# Design review: an antibody Fv against tomato pathogenesis-related leaf protein 4

The starting design was an antibody Fv that sat across a loop-rich face of tomato pathogenesis-related leaf protein 4. Every structure and binding outcome described here was computed, not measured.

Target sequence: QNSPQDYLAVHNDARAQVGVGPMSWDANLASRAQNYANSRAGDCNLIHSGAGENLAKGGGDFTGRAAVQLWVSERPDYNYATNQCVGGKMCGHYTQVVWRNSVRLGCGRARCNNGWWFISCNYDPVGNWVGERPY

Starting design: VH: EVQLVQSGAEVKKPGESLKISCKGSGYTSTIFYIGWVRQMPGKGLEWMGMIFLLLGDTRYSPSFQGQVTISADKSITTAYLQWSSLKASDTAMYYCARFESGRDYFIADPWGQGTLVTVSS VL: DIVMTQTPLSSPVTLGQPASISCRSSQSVLNLYSIDLLSWLQQRPGQPPRLLIYKVSNRASGVPDRFSGSGAGTDFTLKISRVEAEDVGVYYCMQIVSSPFTFGGGTKVEIK

Folding the sequences together gives this model.
């Protein structure tokens, strides 16, 4: 499953849990995300193309919902009081998901040559400003 | 094309309140930031803070936290900078600028024309 | 706060000669996406600031190609290949990677 609602539903559920308003789908962001995912199909490497981007890859039936749930799974690794990731762990995918001022979302998915899926989501305005809290 | 037009010059006395404005035109949404920058006479630029017009989320430089209020009226695409009690040391040129963080750029463009605030007895 | 230090403070230049302005940040201006968020602004006498260069080396729309930016990490340079009379003004570097956003102290370019 790779519909806009698959991405939005998980994003907006996570946002609601912290009192942050929902995102809406942006076709231009989605087109850019899809083009980038297509360009990575050869090597499937999680290399960022720009700011305001969450990337994921997975084998089997790797859905849009599964990708966003992976990013949201970083929530326990984010310490709101200190605005830091716990113990050097990654939490920046989660903080972008719940970034209050990021109000537009667009995502794309491509099948890689190795049989895995590559997923990119783009956000606007860009979140994860250093020293700023997501909410 | 986005343009920022600021309210006119102000001459005030210490202790008076003041609210100056920065109005945007030529854009289709309120999904952007307006920031305020102070330039004291003969001095450089100081970022005071910014506001996200859509949601009213406001950030202040620590140097200006509690000294000014930044607010917005998104219905008219306008940001405000406000003092409750002016000091002579508030005499400066105040600029607004659009702070945009896009995928391919982070920029402060365009800039308003400036509002000269003079505080003297 | 990230401190931005510009040198020189004043750069008197003969018309048609190059100018070079240095900006050093007290810490990295690299964001989480490996982009250096360093801009250069020009302020002509009596005018508001104007964006010249963003992301270290990208010229803003309408900026002549005699302006160029370079650098990485904490050390950045603005160059004007051939200074013209209209280039007189104060130049500021600026970081927008971390709040509070900060400017260099400015470099005055003037014709001698």
């Amino acid at each position: 499953q790779n519909s806009p609602q698959d991405y939005l539903a998980v994003h907006n559920d996570a946002r609601a849990q912290v009192g942050v308003g929902p995102m809406s789908w942006d076709a231009n962001l989605a087109s850019r995300a899809q083009n980038y995912a297509n360009s990575r199909a050869g090597d499937c490497n999680l290399i960022h193309s720009g700011a305001g981007e969450n990337l994921a890859k997975g084998g089997g039936d790797f859905t849009g919902r599964a990708a966003v749930q992976l990013w949201v799974s970083e929530r326990p690794d984010y310490n709101y009081a200190t605005n830091q990731c716990v113990g050097g762990k990654m939490c920046g995918h989660y903080t972008q998901v719940v970034w209050r001022n990021s109000v537009r979302l667009g995502c794309g998915r491509a099948r890689c040559n190795n049989g895995w899926w590559f997923i990119s989501c783009n956000y606007d305005p860009v979140g994860n400003w250093v020293g700023e809290r997501p909410y | 094309e986005v343009q920022l037009v600021q309210s006119g010059a102000e001459v005030k006395k210490p202790g008076e309140s003041l609210k100056i404005s920065c109005k945007g035109s030529g854009y289709t949404s309120t999904i952007f930031y307006i920031g305020w920058v102070r330039q004291m006479p003969g001095k450089g630029l100081e970022w005071m803070g910014m506001i996200f017009l859509l949601l009213g989320d406001t950030r202040y430089s620590p140097s200006f936290q509690g000294q000014v209020t930044i607010s917005a009226d998104k219905s008219i695409t306008t940001a405000y900078l406000q003092w409750s009690s002016l000091k002579a040391s508030d005499t400066a040129m105040y600029y607004c600028a659009r702070f945009e963080s896009g995928r391919d750029y982070f920029i402060a463009d365009p800039w308003g024309q400036g509002t000269l605030v003079t505080v003297s007895s | 706060d990230i401190v931005m230090t510009q040198t020189p403070l004043s750069s008197p230049v003969t018309l048609g000669q190059p100018a070079s302005i240095s900006c050093r940040s007290s810490q990295s201006v690299l964001n989480l996406y490996s982009i250096d968020l360093l801009s250069w602004l020009q302020q002509r006498p009596g005018q508001p600031p104007r964006l010249l260069i963003y992301k270290v080396s990208n010229r803003a729309s309408g900026v002549p190609d005699r302006f160029s930016g370079s650098g990485a990490g904490t050390d950045f340079t603005l160059k004007i290949s051939r200074v013209e009379a209209e280039d007189v003004g104060v130049y500021y570097c600026m970081q927008i990677v971390s709040s509070p956003f900060t400017f260099g102290g400015g470099t005055k370019v003037e014709i001698k």

Binder residues carry H: (heavy) or L: (light), and target residues have no prefix. Numbering is sequential along each chain.

CDR-H1 and CDR-H2 lay against R100, N101, V103, R104 and P125. CDR-H3 reached R32, A51, V126 and W129, CDR-L1 covered the stretch from H48 to E53, and CDR-L3 met W129, V130 and E132.

## 1. H:L54Y, H:R103V, L:S99R, L:F101L

H:L54 touched V103, L:S99 hydrogen-bonded to E132, and L:F101 rested on W129. H:R103 bonded to S49 and the A51 backbone but lay near the like-charged R32. The mutant showed a predicted gain in affinity and became the parent sequence.

H:V103 kept contact with R32, L:R99 formed a salt bridge with E132 and reached W129, and the other new residues kept their predecessors' partners. Better charge matching probably helped, although no mutation was isolated.

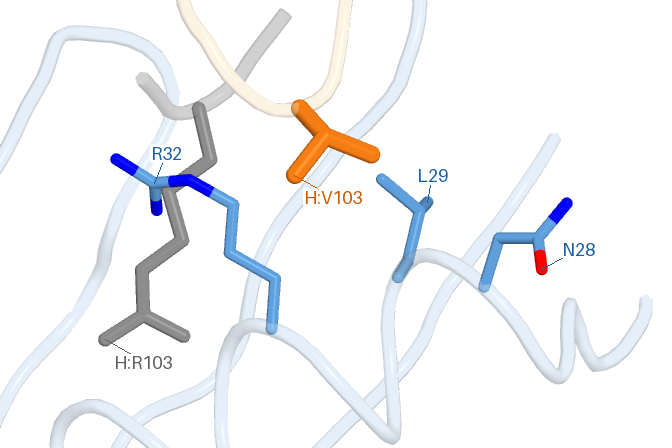
H:R103V near N28, L29 and R32, with the old binder overlaid on the new pose (old side chain gray, new orange, target residues blue). The close-ups each come from a single predicted structure, whose polar contacts are dashed; a bond that most other predictions lack is treated as absent in the text.

## 2. H:I31L, H:V103F

H:I31 nestled against V103, R104 and P125, while H:V103 touched R32. This form was predicted to perform worse than the parent sequence.

H:F103 spread onto S49, G50, E53 and N122, but H:L31 and H:Y33 both lost P125, and H:S29 lost a hydrogen bond to R104. Loosening CDR-H1 may have outweighed the ring's new contacts.

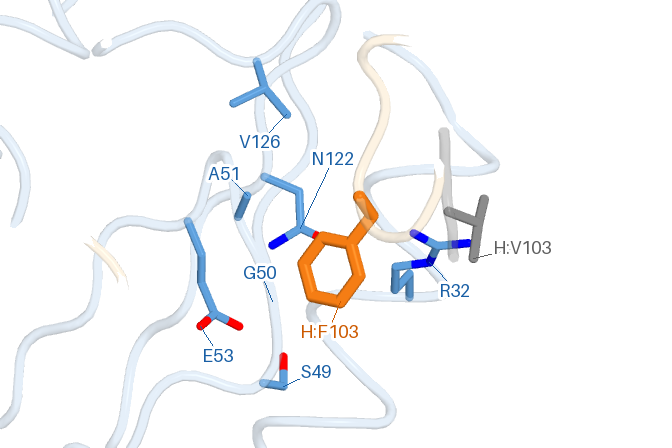
H:V103F near R32, S49, G50 and N122, with the old binder overlaid.

## 3. H:F99L, H:G102S, L:V97L

H:F99 had no consistent target contact, H:G102 grazed D124, and L:V97 brushed W129 and V130. Of the two designs, the better predicted binder was the mutant, slightly, and it became the parent sequence.

The new residues also made little or no contact. Nearby, H:S101 gained a backbone-to-backbone hydrogen bond with V126 and leaned on W129, suggesting a small adjustment of loop shape.

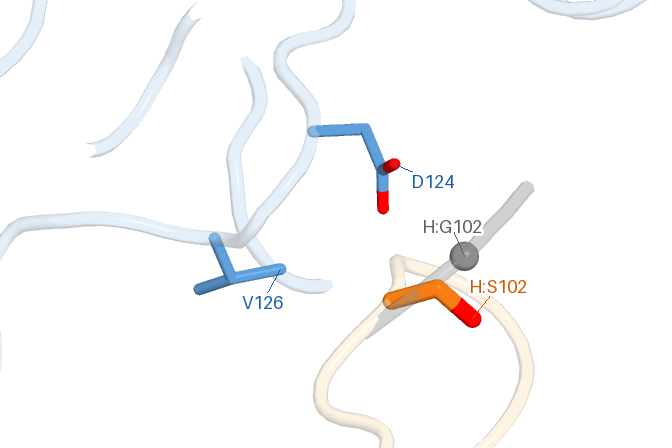
H:G102S beside D124 and V126.

## 4. H:I31M, L:Y33N, L:I96V

H:I31 sat on V103, R104 and P125, L:Y33 covered H48, G50 and A51, and L:I96 skimmed W129. The model expected binding to fall sharply.

The mutant could not be placed reliably, so its contacts were unknown. One possible cost was replacing a ring suited to the exposed backbone around G50 with a small amide.

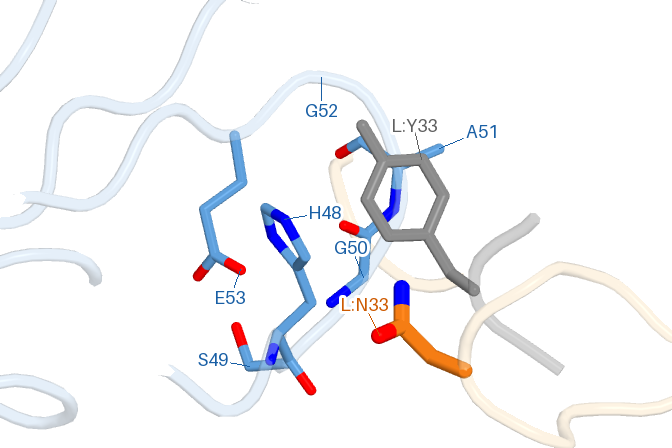
L:Y33N with H48, G50 and A51.

## 5. H:I31L, H:F32D, H:V103Y, L:R99S

H:I31 held V103, R104 and P125, H:F32 had no regular partner, and H:V103 touched R32. L:R99 engaged W129 and E132. Predicted binding went down.

H:Y103 hydrogen-bonded to N122 and the L29 backbone, but H:L31 kept only P125, and L:S99 traded the E132 salt bridge for a hydrogen bond. H:S29 and H:Y33 slipped as in mutant 2, again suggesting a less well seated CDR-H1.

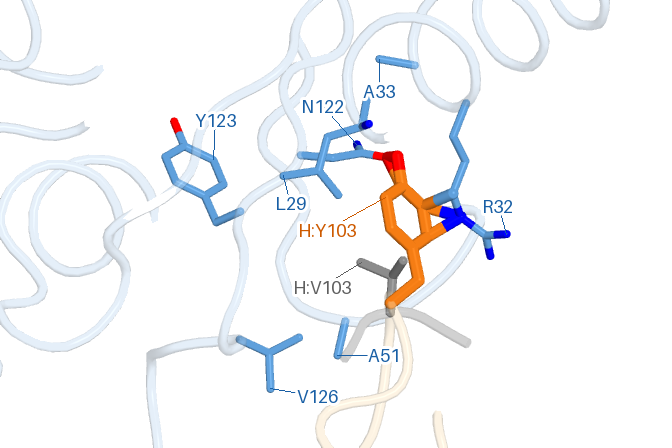
H:V103Y near L29, R32 and N122.

## 6. H:Y33Q, H:V103W, L:R99I

H:Y33 bonded to N101 and rested on P125, H:V103 met R32, and L:R99 engaged W129 and E132. The computed result was a large loss in affinity.

No dependable pose emerged. The missing tyrosine ring, the lost charge or tryptophan's bulk could each have contributed.

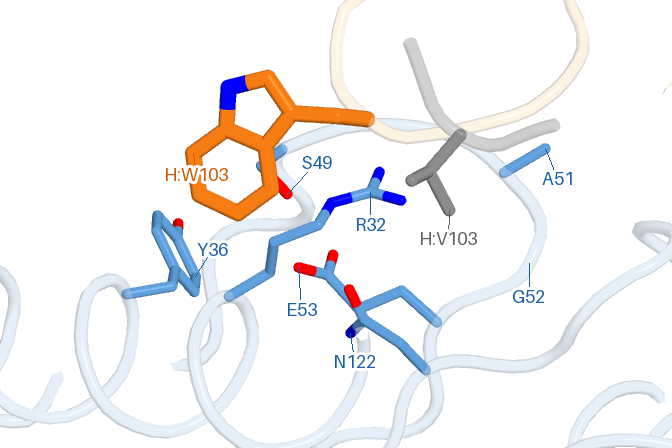
H:V103W with R32, Y36 and N122.

## 7. H:S101P, L:S98Q

H:S101 paired with the V126 backbone and touched W129, whereas L:S98 made no lasting contact. The mutant was modelled as binding worse than the parent sequence.

Proline kept serine's contacts, and L:Q98 reached V130. However, H:F106 left W129 and H:E100 approached the like-charged D124, perhaps because proline constrained the loop.

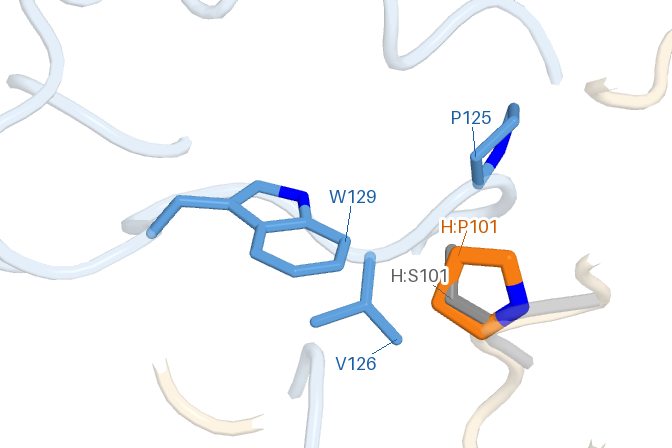
H:S101P beside P125, V126 and W129.

## 8. H:V103E, H:D104S, L:N31L, L:L97K

H:V103 touched R32, with which H:D104 formed a salt bridge. L:N31 and L:L97 only grazed A51 and W129, respectively. Of the two designs, the parent sequence was the better predicted binder.

H:E103 took over the salt bridge, L:L31 met A51, and L:K97 met V130. Moving the bridge probably added little, while H:D57 lost its pairing with R100 and neared E132, a possible repulsion.

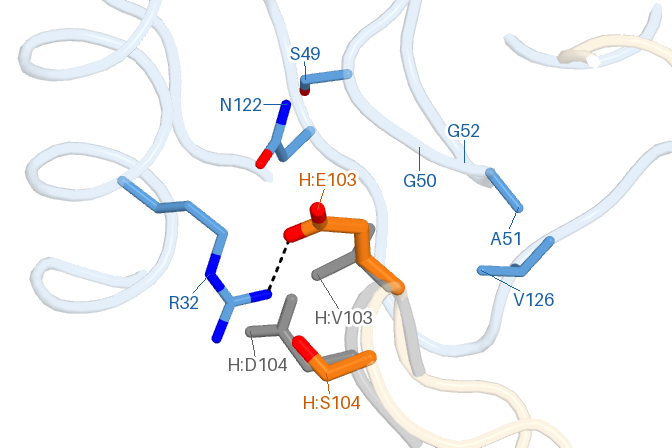
H:V103E and H:D104S near R32, G50 and A51.

## 9. H:Y54F, H:R59G

H:Y54 lay on V103, and H:R59 formed a salt bridge with E132. The model expected binding to fall.

H:F54 still touched V103, but glycine offered E132 nothing. H:D57 approached that glutamate, and H:F106 and L:R99 lost W129. Removing a positive charge between acidic groups seemed the likelier cause.

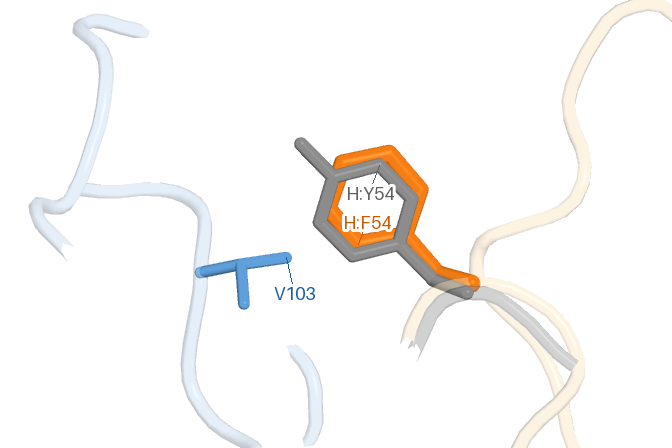
H:Y54F beside target V103.

## 10. H:I31Q, H:S101L, H:D104Y, L:Y33V

H:I31 contacted V103, R104 and P125, and H:S101 held V126 and W129. H:D104 paired with R32, while L:Y33 covered H48, G50 and A51. Predicted binding went down steeply.

The pose was too uncertain to explain the result, though disturbing several contact patches together plausibly left too little to orient the Fv.

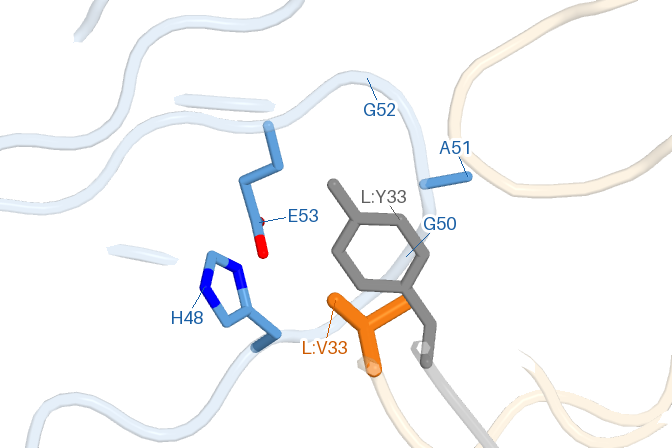
L:Y33V with H48, G50 and A51.

## 11. H:I31L, H:V103F, L:S98Q

H:I31 rested on V103, R104 and P125, H:V103 touched R32, and L:S98 lacked a regular partner. The mutant showed a predicted loss in affinity.

H:F103 added S49, G50 and a backbone bond to A51, and L:Q98 reached V130. CDR-H1 again lost its P125 packing and R104 hydrogen bond. H:I31L was a natural suspect, but it always came with an aromatic at H:103.

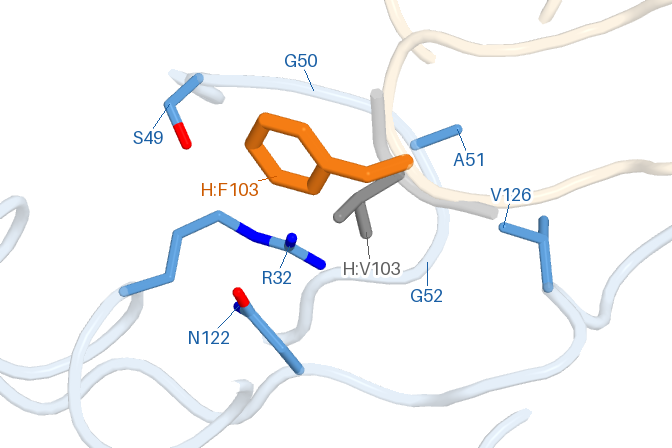
H:V103F near R32, S49, G50 and A51.

## 12. H:D57T, H:V103R, L:L97V

H:D57 formed a salt bridge with R100 and a hydrogen bond with N101, H:V103 touched R32, and L:L97 brushed W129. This form was predicted to perform about on a par with the parent sequence, which was retained.

H:T57 kept the N101 bond but not the bridge. H:R103 bonded to S49 while returning positive charge beside R32, whose bridge to H:D104 disappeared. A new backbone bond between L:V97 and V130 may have helped offset those costs.

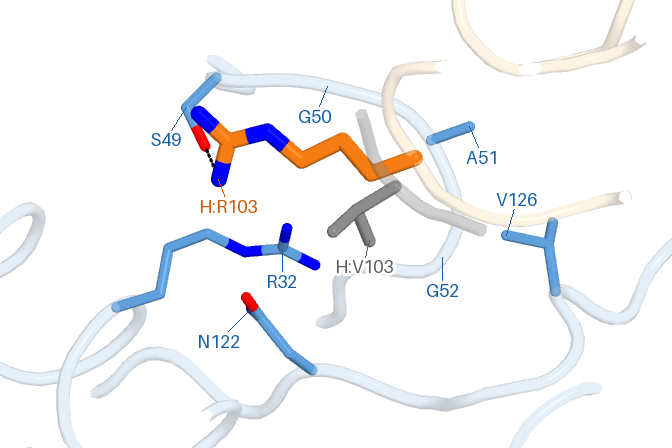
H:V103R near R32, S49 and G50.

## 13. H:I31T, H:L55D, H:S101P, H:A108V

H:I31 touched V103, R104 and P125, H:L55 lay against R100, and H:S101 held V126 and W129. H:A108 made no sustained contact. Of the two designs, the parent sequence was by far the better predicted binder.

The mutant had no trustworthy placement. Making H:31 and H:55 smaller and polar may have removed useful packing, and the proline had already accompanied a predicted loss.

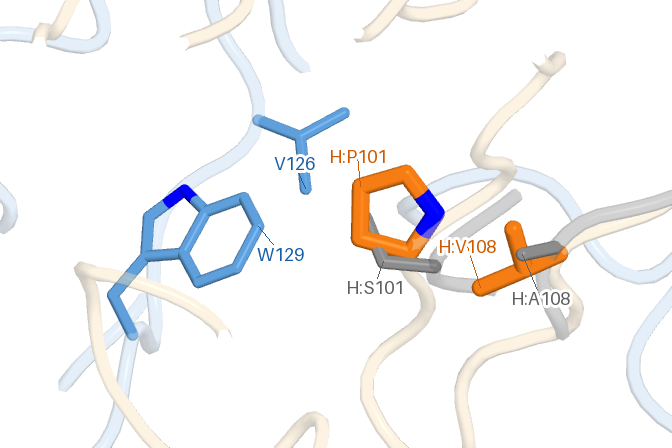
H:S101P and H:A108V with V126 and W129, with the old binder overlaid.

## 14. H:S102Y, H:F106L, L:L97M

H:S102 skimmed D124 and V126, H:F106 spanned A51 and W129, and L:L97 grazed W129. The model expected binding to fall.

H:Y102 made a backbone hydrogen bond to D124, H:L106 touched V126 and W129, and L:M97 reached V130. However, H:S101 lost W129 and its V126 backbone pairing, H:V103 left R32, and H:E100 neared D124, suggesting an unfavorable shift of CDR-H3.

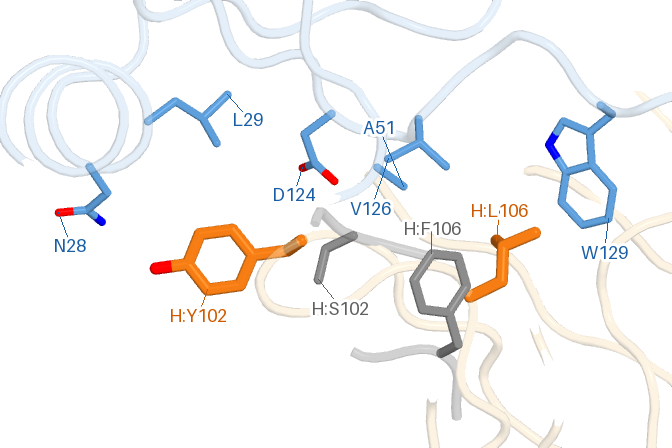
H:F106L and H:S102Y near A51, D124, V126 and W129.

## 15. L:I96L, L:S98Q

L:I96 lightly touched W129, and L:S98 had no consistent contact. Predicted binding went up, and both mutations were kept.

L:L96 only grazed W129, as L:Q98 did W129 and V130. Elsewhere, H:L99 settled on W129 and H:V103 gained N122 and a backbone bond to A51, although H:D57 lost its R100 bridge. The benefit was probably indirect. L:S98Q had also appeared in mutants 7 and 11, so it did not guarantee a gain.

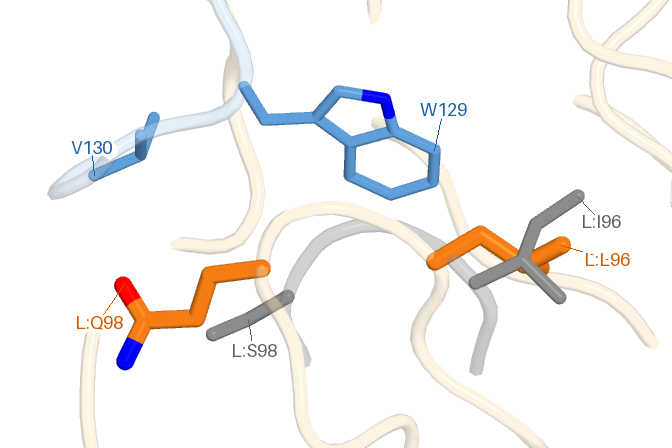
L:S98Q and L:I96L beside W129 and V130.

## The final design and what the target favored

Mutant 15 was the best overall and was predicted to bind far better than the starting design. It combined H:L54Y, H:F99L, H:G102S, H:R103V, L:I96L, L:V97L, L:S98Q, L:S99R and L:F101L.

Final design: VH: EVQLVQSGAEVKKPGESLKISCKGSGYTSTIFYIGWVRQMPGKGLEWMGMIFLYLGDTRYSPSFQGQVTISADKSITTAYLQWSSLKASDTAMYYCARLESSVDYFIADPWGQGTLVTVSS VL: DIVMTQTPLSSPVTLGQPASISCRSSQSVLNLYSIDLLSWLQQRPGQPPRLLIYKVSNRASGVPDRFSGSGAGTDFTLKISRVEAEDVGVYYCMQLLQRPLTFGGGTKVEIK

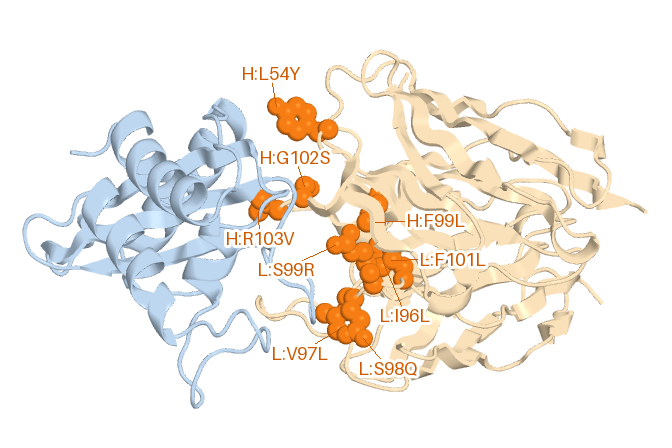
The final complex, with the target pale blue, the binder pale orange and side chains that differ from the start as orange spheres.

Mutations always came in groups, so preferences at single positions remained inferences. The predictions favored isoleucine at H:31 against V103, R104 and P125, tyrosine at H:33 for N101 and P125, and tyrosine at L:33 over the G50 loop. They favored hydrophobic side chains around W129, supplied by H:L99, H:F106 and L:L101, with H:S101 pairing along the V126 backbone. The favored charges were arginines at H:59 and L:99 facing E132, and aspartate at H:104 facing R32 beside a compact valine at H:103. The R100 salt bridge appeared dispensable.

The predictions argued against replacing H:I31 or either tyrosine at position 33, removing positive charge near E132, or placing proline at H:101 or an aromatic at H:103, even where that ring added contacts.